# Side-chain swaps in a nanobody designed against a putative pre-16S rRNA nuclease

The target is a bacterial putative pre-16S rRNA nuclease: MARILSVDFGRRRIGLAVCDELHISVRGLPTLKVRNFNDSVAQVAKCAKCEVVEEVVIGLPLNMDGSHGEMAQVVENFASQLAVLCNLPVRTFDERLSSVGAKRELMHAKKSKGEVDRMAAVLILETYLQHKGR

The starting nanobody, numbered sequentially like the target: QVQLVESGGGLVQAGGSLRLSCAASGFAVSLYAMAWYRQAPGKEREWVAAIFAGDDSTRYADSVKGRFTISRDNAKNTVYLQMNSLKPEDTAVYYCNVAINTGDGLWKVYWGQGTQVTVSA

Every structure and outcome here is a computed prediction, and none has been checked by experiment.

1. What does p.Gly105Tyr + p.Leu106Gln do in the binder's CDR3? The variant is far less likely to bind, by the model. In the starting design, Gly105 hydrogen-bonds backbone to backbone with the target's strand at Thr92, and Leu106 rests on target Arg91. The variant has no reliable placement. Added bulk or the loss of a nonpolar side chain could disturb this pairing, but the swaps cannot be judged separately.

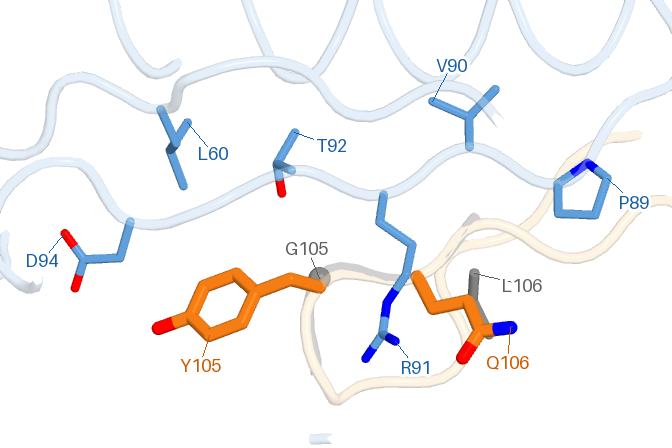
The site of p.Gly105Tyr + p.Leu106Gln near target Val90, Arg91 and Thr92, with old side chains gray, new ones orange and target residues blue. Dashes in these pictures mark polar contacts in a single prediction; some don't hold up in repeat predictions, and the text doesn't count them.

2. How does p.Met34Leu + p.Ala99Ile + p.Gly105Thr fare? It underperforms badly in silico. Originally, Met34 in CDR1 only grazes target Val84, Ala99 in CDR3 lies lightly against the target helix at Ser80, Ala83 and Val84, and Gly105 bonds to target Thr92. No dependable complex emerges afterward. Branched side chains may crowd the helix or the strand.

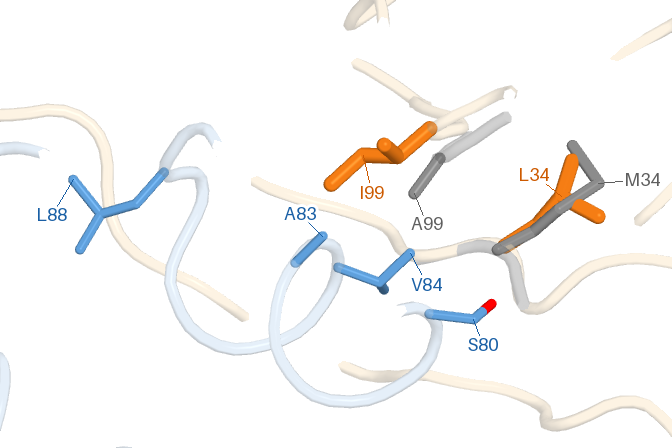
The swaps p.Ala99Ile + p.Met34Leu, laid onto the earlier pose, beside target Ser80, Ala83 and Val84.

3. What follows from p.Phe52Trp in CDR2? The swap is predicted to be deleterious. Phe52 lies against target Gln81 and Leu85, while tryptophan keeps only Gln81. The binder's Ala33 also loses its packing on target Val84, and its framework Tyr37 stops packing on target Asn87. The larger ring seems to fit less well and to unsettle nearby contacts.

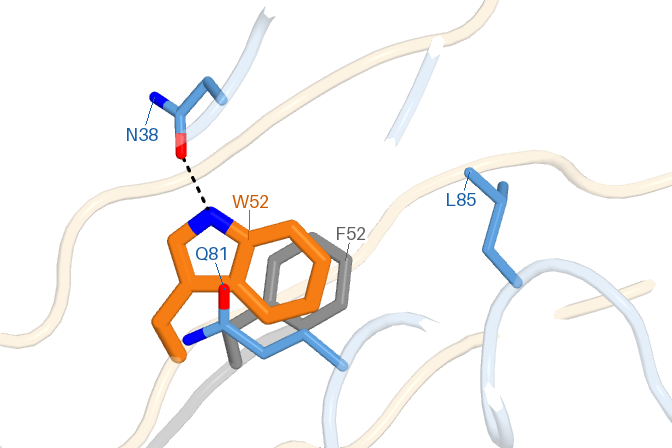
A close-up of p.Phe52Trp with target Asn38, Gln81 and Leu85.

4. What happens with p.Asn97Arg + p.Ala99Gly in CDR3? The variant is inferior by the score. Asn97 only brushes target Val84 and Asn87, whereas arginine packs on Val84 and hydrogen-bonds to Asn87 and the backbone of Ala83 and Cys86. Gly99, like alanine, hardly meets the helix. Binder Ala33 and Trp107 gain contacts, but Tyr37 loses its bond to target Leu85 and its packing on Asn87, and Val109 leaves target Ala83. The new bonds may not repay those losses.

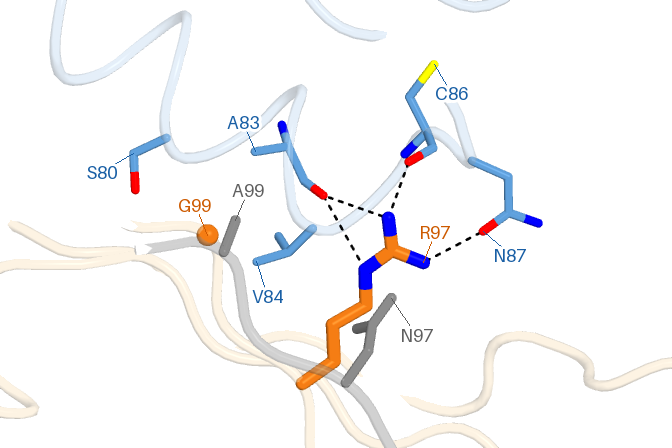
The swaps p.Asn97Arg + p.Ala99Gly among target Ser80, Ala83, Val84, Cys86 and Asn87.

5. Where does p.Arg59Pro + p.Asp104Pro + p.Leu106Phe lead? By the model, binding becomes much less likely. Before the swaps, Arg59 in CDR2 hydrogen-bonds to target Asn38 and packs on it and Leu85, while Asp104 and Leu106 engage target Arg91. The model cannot settle on a pose for the variant. Proline restricts the backbone and phenylalanine adds bulk, but no single swap can be blamed.

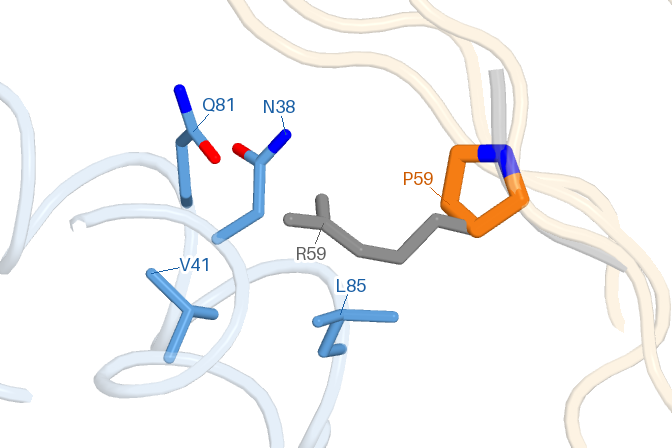
The p.Arg59Pro swap, laid onto the earlier pose, near target Asn38 and Leu85.

6. What is the effect of p.Phe52Tyr + p.Ala99Thr? The pair underperforms in silico. The binder shifts, with Tyr52 keeping target Gln81 and trading Leu85 for Phe37 and Asn77. Thr99 packs on target Ser80 and bonds to its backbone, where alanine made only glancing contact. Binder Trp107 gains target Arg91 and Thr92, and Tyr37 now packs on target Val84. However, Tyr37 loses its bonds to the backbone of Val84 and Leu85, and binder Ala33 leaves Val84. These mixed changes give no clear cause.

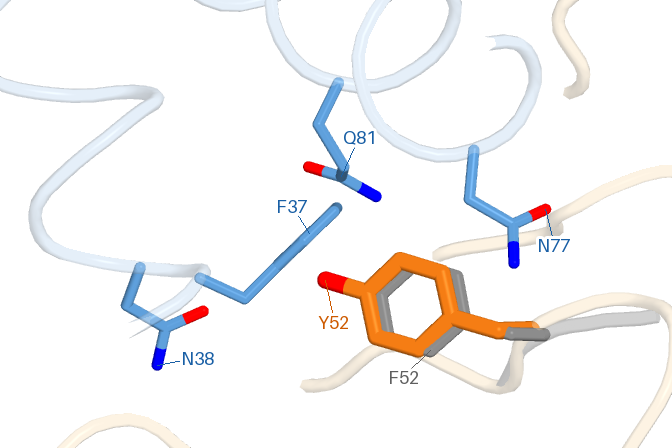
The p.Phe52Tyr swap with target Phe37, Asn77 and Gln81, the old binder laid onto the new pose.

7. How does the design respond to p.Val109Phe in CDR3? The swap is predicted to be strongly deleterious. Val109 sits on target Ala83, and phenylalanine extends that contact to Asn87 and Leu88. Meanwhile, binder Tyr37 loses its hydrogen bond to the backbone of target Leu85. The ring touches more of the target, yet is probably too large to sit comfortably at the helix end.

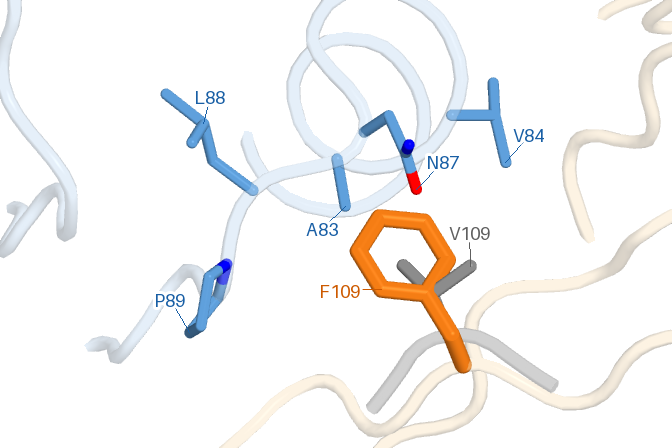
A close-up of p.Val109Phe with target Ala83, Asn87 and Leu88.

8. What comes of p.Met34Trp + p.Gly105His? The result is inferior by the score. Trp34, like methionine, only skims target Val84. His105 retains glycine's backbone pairing with target Thr92 and adds side-chain contact there. Elsewhere, packing disappears between binder Trp107 and target Val90, and between binder Tyr37 and target Asn87. Position 105 can evidently hold a side chain, though the added bulk at either site may disturb the fit.

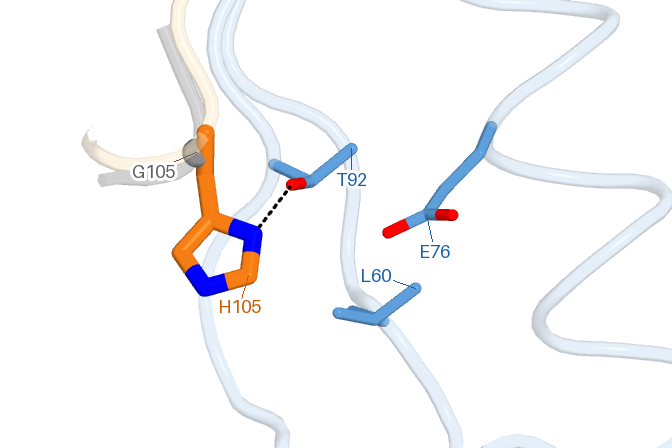
The p.Gly105His swap beside target Leu60, Glu76 and Thr92.

9. What does p.Ala28Thr + p.Leu31Arg + p.Ile100Leu bring? This variant outperforms the starting design in silico and becomes the running best, carrying all three swaps forward. Positions 28 and 31 in CDR1 and 100 in CDR3 make no lasting target contact before or after. Binder Val109 gains packing on target Asn87, and Arg59 loses packing on target Asn38. The contacts do not explain the gain, which might reflect loop shape or a more polar surface.

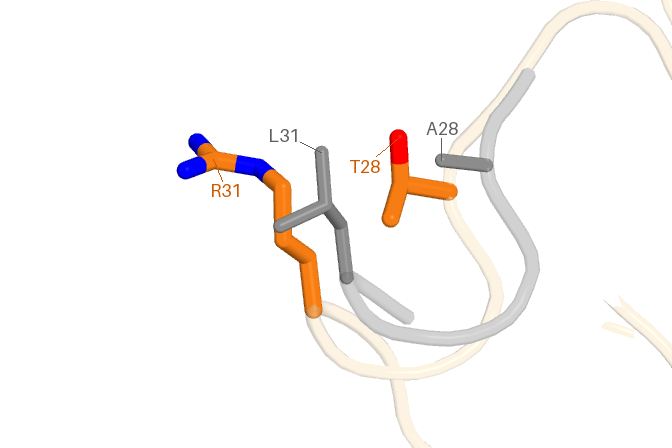
The swaps p.Ala28Thr + p.Leu31Arg, with no target residue close enough to be drawn.

10. How does p.Asp104Lys + p.Leu106Val compare with the running best? It is less likely to bind, by the model. The backbone of Asp104 bonds to target Arg91, but Lys104 has no stable contact. Val106 still packs on Arg91 as leucine did. Binder Gly105 loses part of its bonding to target Thr92, and Val109 leaves target Asn87. A positive lysine beside a positive arginine is a plausible cost, although the shorter valine may contribute.

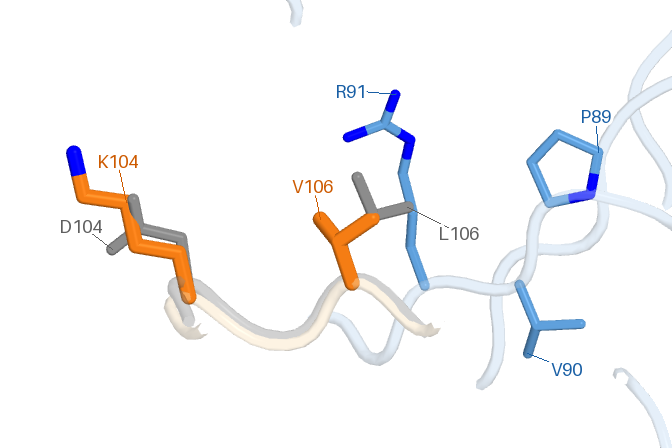
The swaps p.Leu106Val + p.Asp104Lys along target Pro89, Val90 and Arg91.

11. What happens under p.Ala33Val + p.Ser57Asp + p.Val98Ile? The combination is far inferior by the score. Each position keeps its partners on the target: Gln81 and Val84 for 33 in CDR1, a hydrogen bond to Asn38 for 57 in CDR2, and a faint touch of Val84 for 98 in CDR3. Binder Trp107 gains target Thr92, while Val109 loses target Asn87. Such modest changes leave the large drop unexplained.

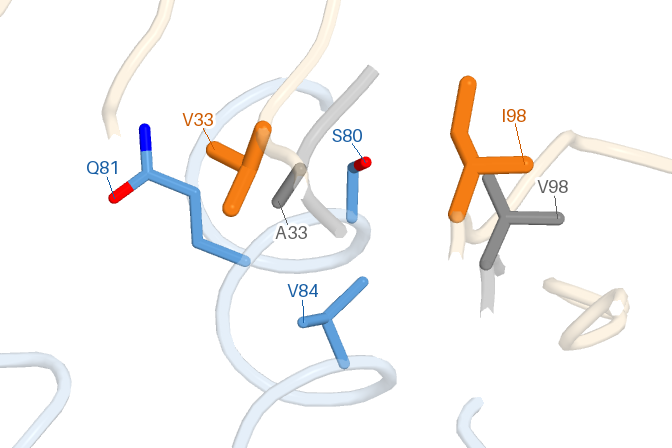
The swaps p.Ala33Val + p.Val98Ile near target Ser80, Gln81 and Val84.

12. What does p.Asp104Asn + p.Trp107Ile do in CDR3? The pair is predicted to be deleterious. Asn104 preserves the backbone bond to target Arg91. Trp107 spans the target's helix and strand, touching Glu76, Ala79, Ser80 and Val90. Isoleucine keeps Ala79, Val90 and the backbone pairing with Val90, and reaches Ala83, but gives up Glu76 and Ser80. Binder Ala99 and Val109 also lose packing. A broad ring probably covers this surface better, though the charge lost at 104 is not tested separately.

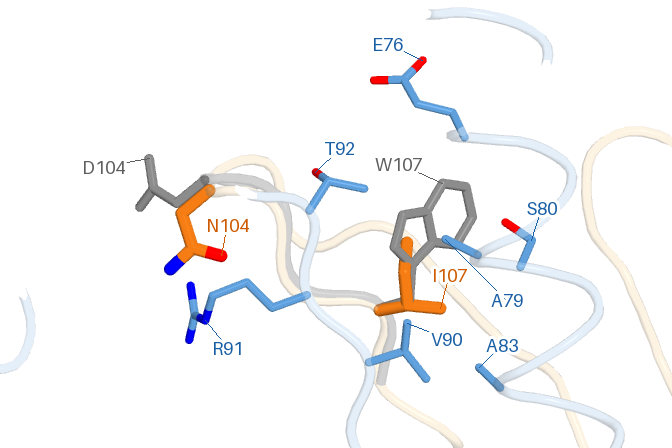
The swaps p.Trp107Ile + p.Asp104Asn with target Glu76, Ala79, Ser80, Ala83, Val90 and Arg91.

13. How does p.Ala33Val + p.Arg59Pro turn out? It is superior by the score, and both swaps enter the running best. Arg59 by now only brushes target Asn38 and Ala42, so little is lost when proline makes no lasting contact. The binder shifts, and position 33 moves from target Gln81 and Val84 to Asn77 and Gln81. Binder Phe52 reaches target Phe37, and the backbone of Ala53 bonds to target Asn77. Binder Tyr37 exchanges its bonds to target Val84 and Leu85, and its packing on Asn87, for packing on Val84. Both swaps appeared earlier in variants that ranked much lower, so their value seems to depend on context.

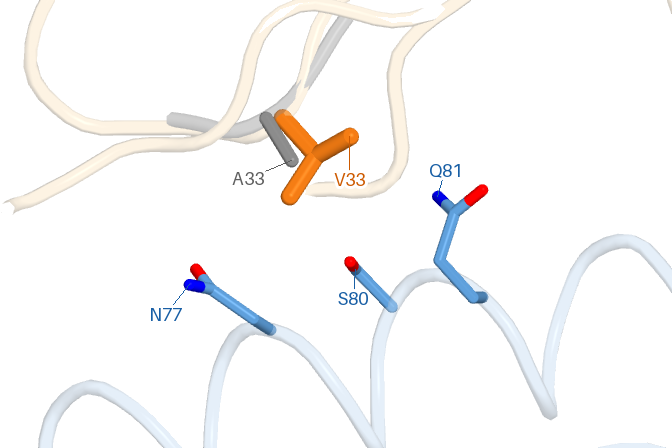
The p.Ala33Val swap with target Asn77, Ser80 and Gln81, the old binder laid onto the new pose.

14. What is the result of p.Leu100Ile? The swap is predicted to be beneficial and joins the running best, restoring the original CDR3 residue. Neither side chain keeps contact with the target, so the interface offers no explanation. Isoleucine, which branches close to the backbone, may support the loop's shape better in this pose.

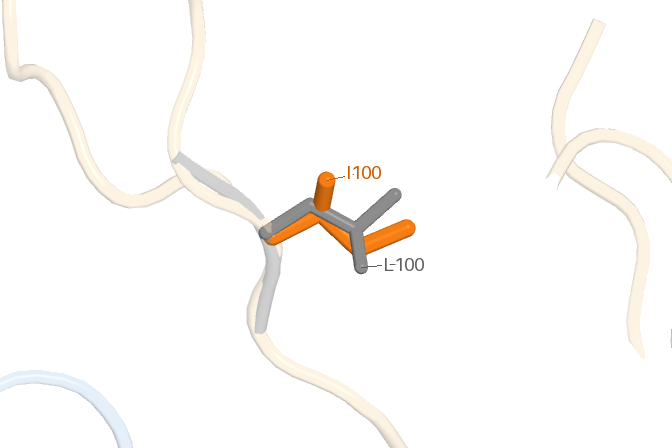
A close-up of p.Leu100Ile, with no target residue near enough to be drawn.

15. How does p.Val33Leu + p.Ala99Ile perform? It underperforms heavily in silico. In the running best, Val33 packs on target Asn77 and Gln81, and Ala99 on Ser80. With both enlarged, no trustworthy pose is found. Both face the same helix, so crowding is a reasonable inference.

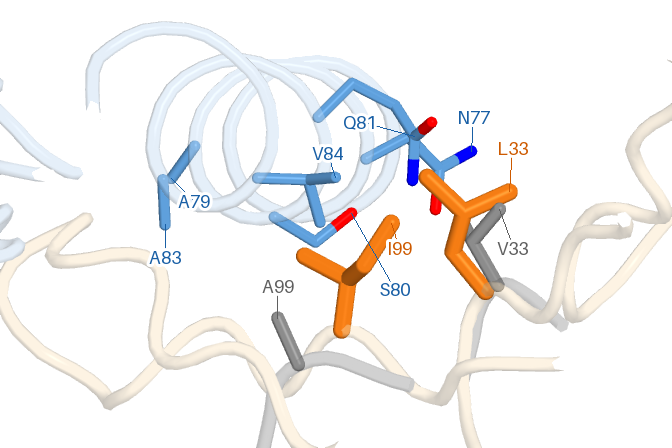
The swaps p.Val33Leu + p.Ala99Ile, laid onto the earlier pose, against target Asn77, Ser80, Gln81 and Val84.

16. What does p.Ala99Ile do alone? It makes binding far less likely, by the model. Alanine's methyl group rests on target Ser80, whereas isoleucine leaves the binder without a reliable placement. The gap is probably too tight for it. This swap could by itself account for variants 2 and 15, so they say little about their other swaps.

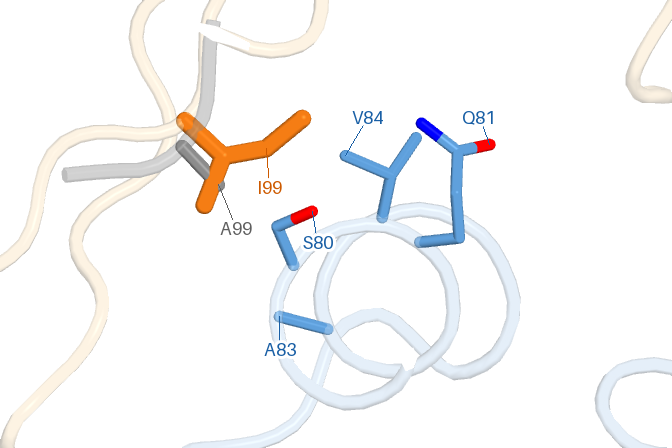
A close-up of p.Ala99Ile with target Ser80, Gln81, Ala83 and Val84.

17. What follows from p.Val109Ile? The variant is inferior by the score. Both residues pack on target Ala83 and Val84, so the contacts show no cause. Together with the larger drop for phenylalanine, the result suggests that valine already fills the available space.

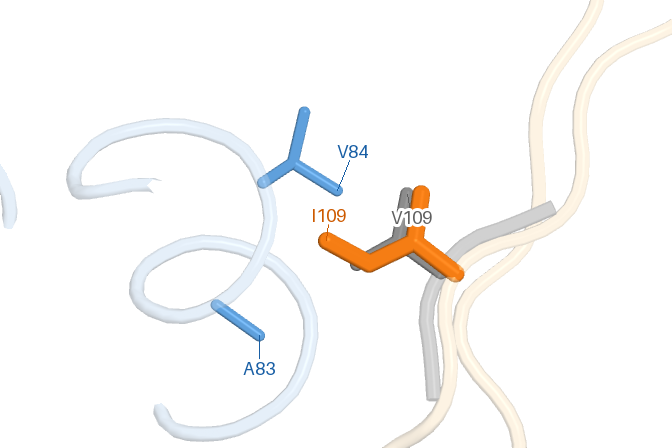
The p.Val109Ile swap against target Ala83 and Val84.

18. What is the effect of p.Asp104Val? It is predicted to be about neutral, and the running best keeps aspartate. In this pose Asp104 forms a salt bridge with target Arg91, which valine only grazes. The bridge appears to add little, perhaps because water competes for the charged groups.

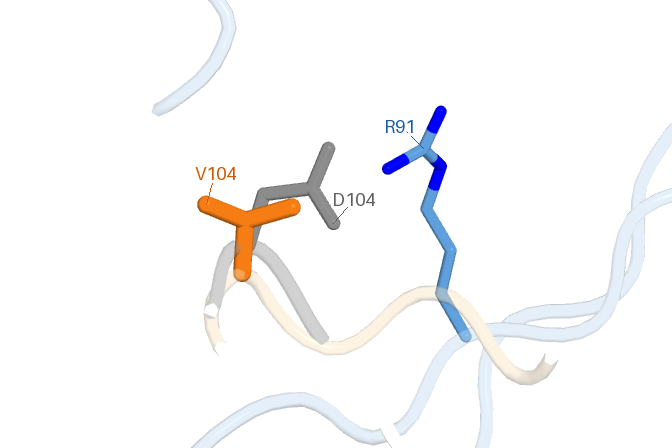
A close-up of p.Asp104Val with target Arg91.

The best design overall is variant 14, which differs from the start by p.Ala28Thr + p.Leu31Arg + p.Ala33Val + p.Arg59Pro. It far outperforms the starting design in silico, and its interface is modelled with confidence.

Its sequence is: QVQLVESGGGLVQAGGSLRLSCAASGFTVSRYVMAWYRQAPGKEREWVAAIFAGDDSTPYADSVKGRFTISRDNAKNTVYLQMNSLKPEDTAVYYCNVAINTGDGLWKVYWGQGTQVTVSA

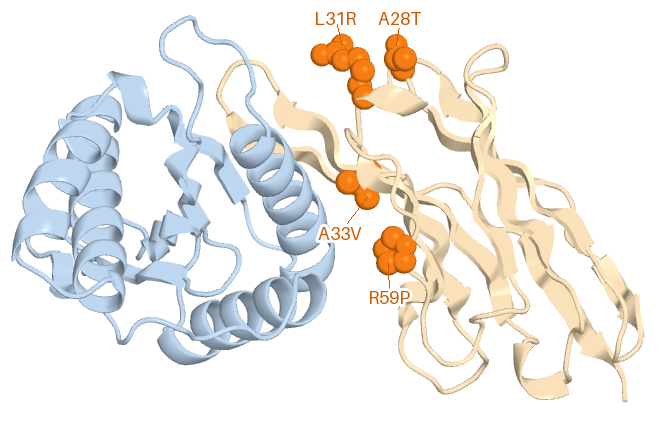
The whole final complex, with the target pale blue, the binder pale orange and side chains that differ from the start as orange spheres.

The predictions favor a binder that covers the target's helix from Glu76 to Val84 and pairs with the neighboring strand from Val90 to Thr92. Binder Gly105 and Trp107 supply the backbone pairing, with the broad tryptophan ring bridging helix and strand and the nonpolar Leu106 resting on target Pro89 and Arg91. Against the helix, compact side chains are preferred: alanine at binder position 99 and valine at 109, with Val33 on target Asn77 and Gln81. Binder Tyr37, Asn97 and Trp111 gather on target Val84, and phenylalanine at 52, facing target Phe37, is the best of the rings tried there.

The predictions most clearly disfavor isoleucine at 99, anything bulkier than valine at 109, and tryptophan at 52. Replacing Gly105 or Trp107, or placing lysine at 104, also looks unfavorable, though these were tried only alongside other swaps. The salt bridge from Asp104 appears optional. Extra contacts often accompany a poorer prediction, while residues away from the target, such as Ile100, can improve it.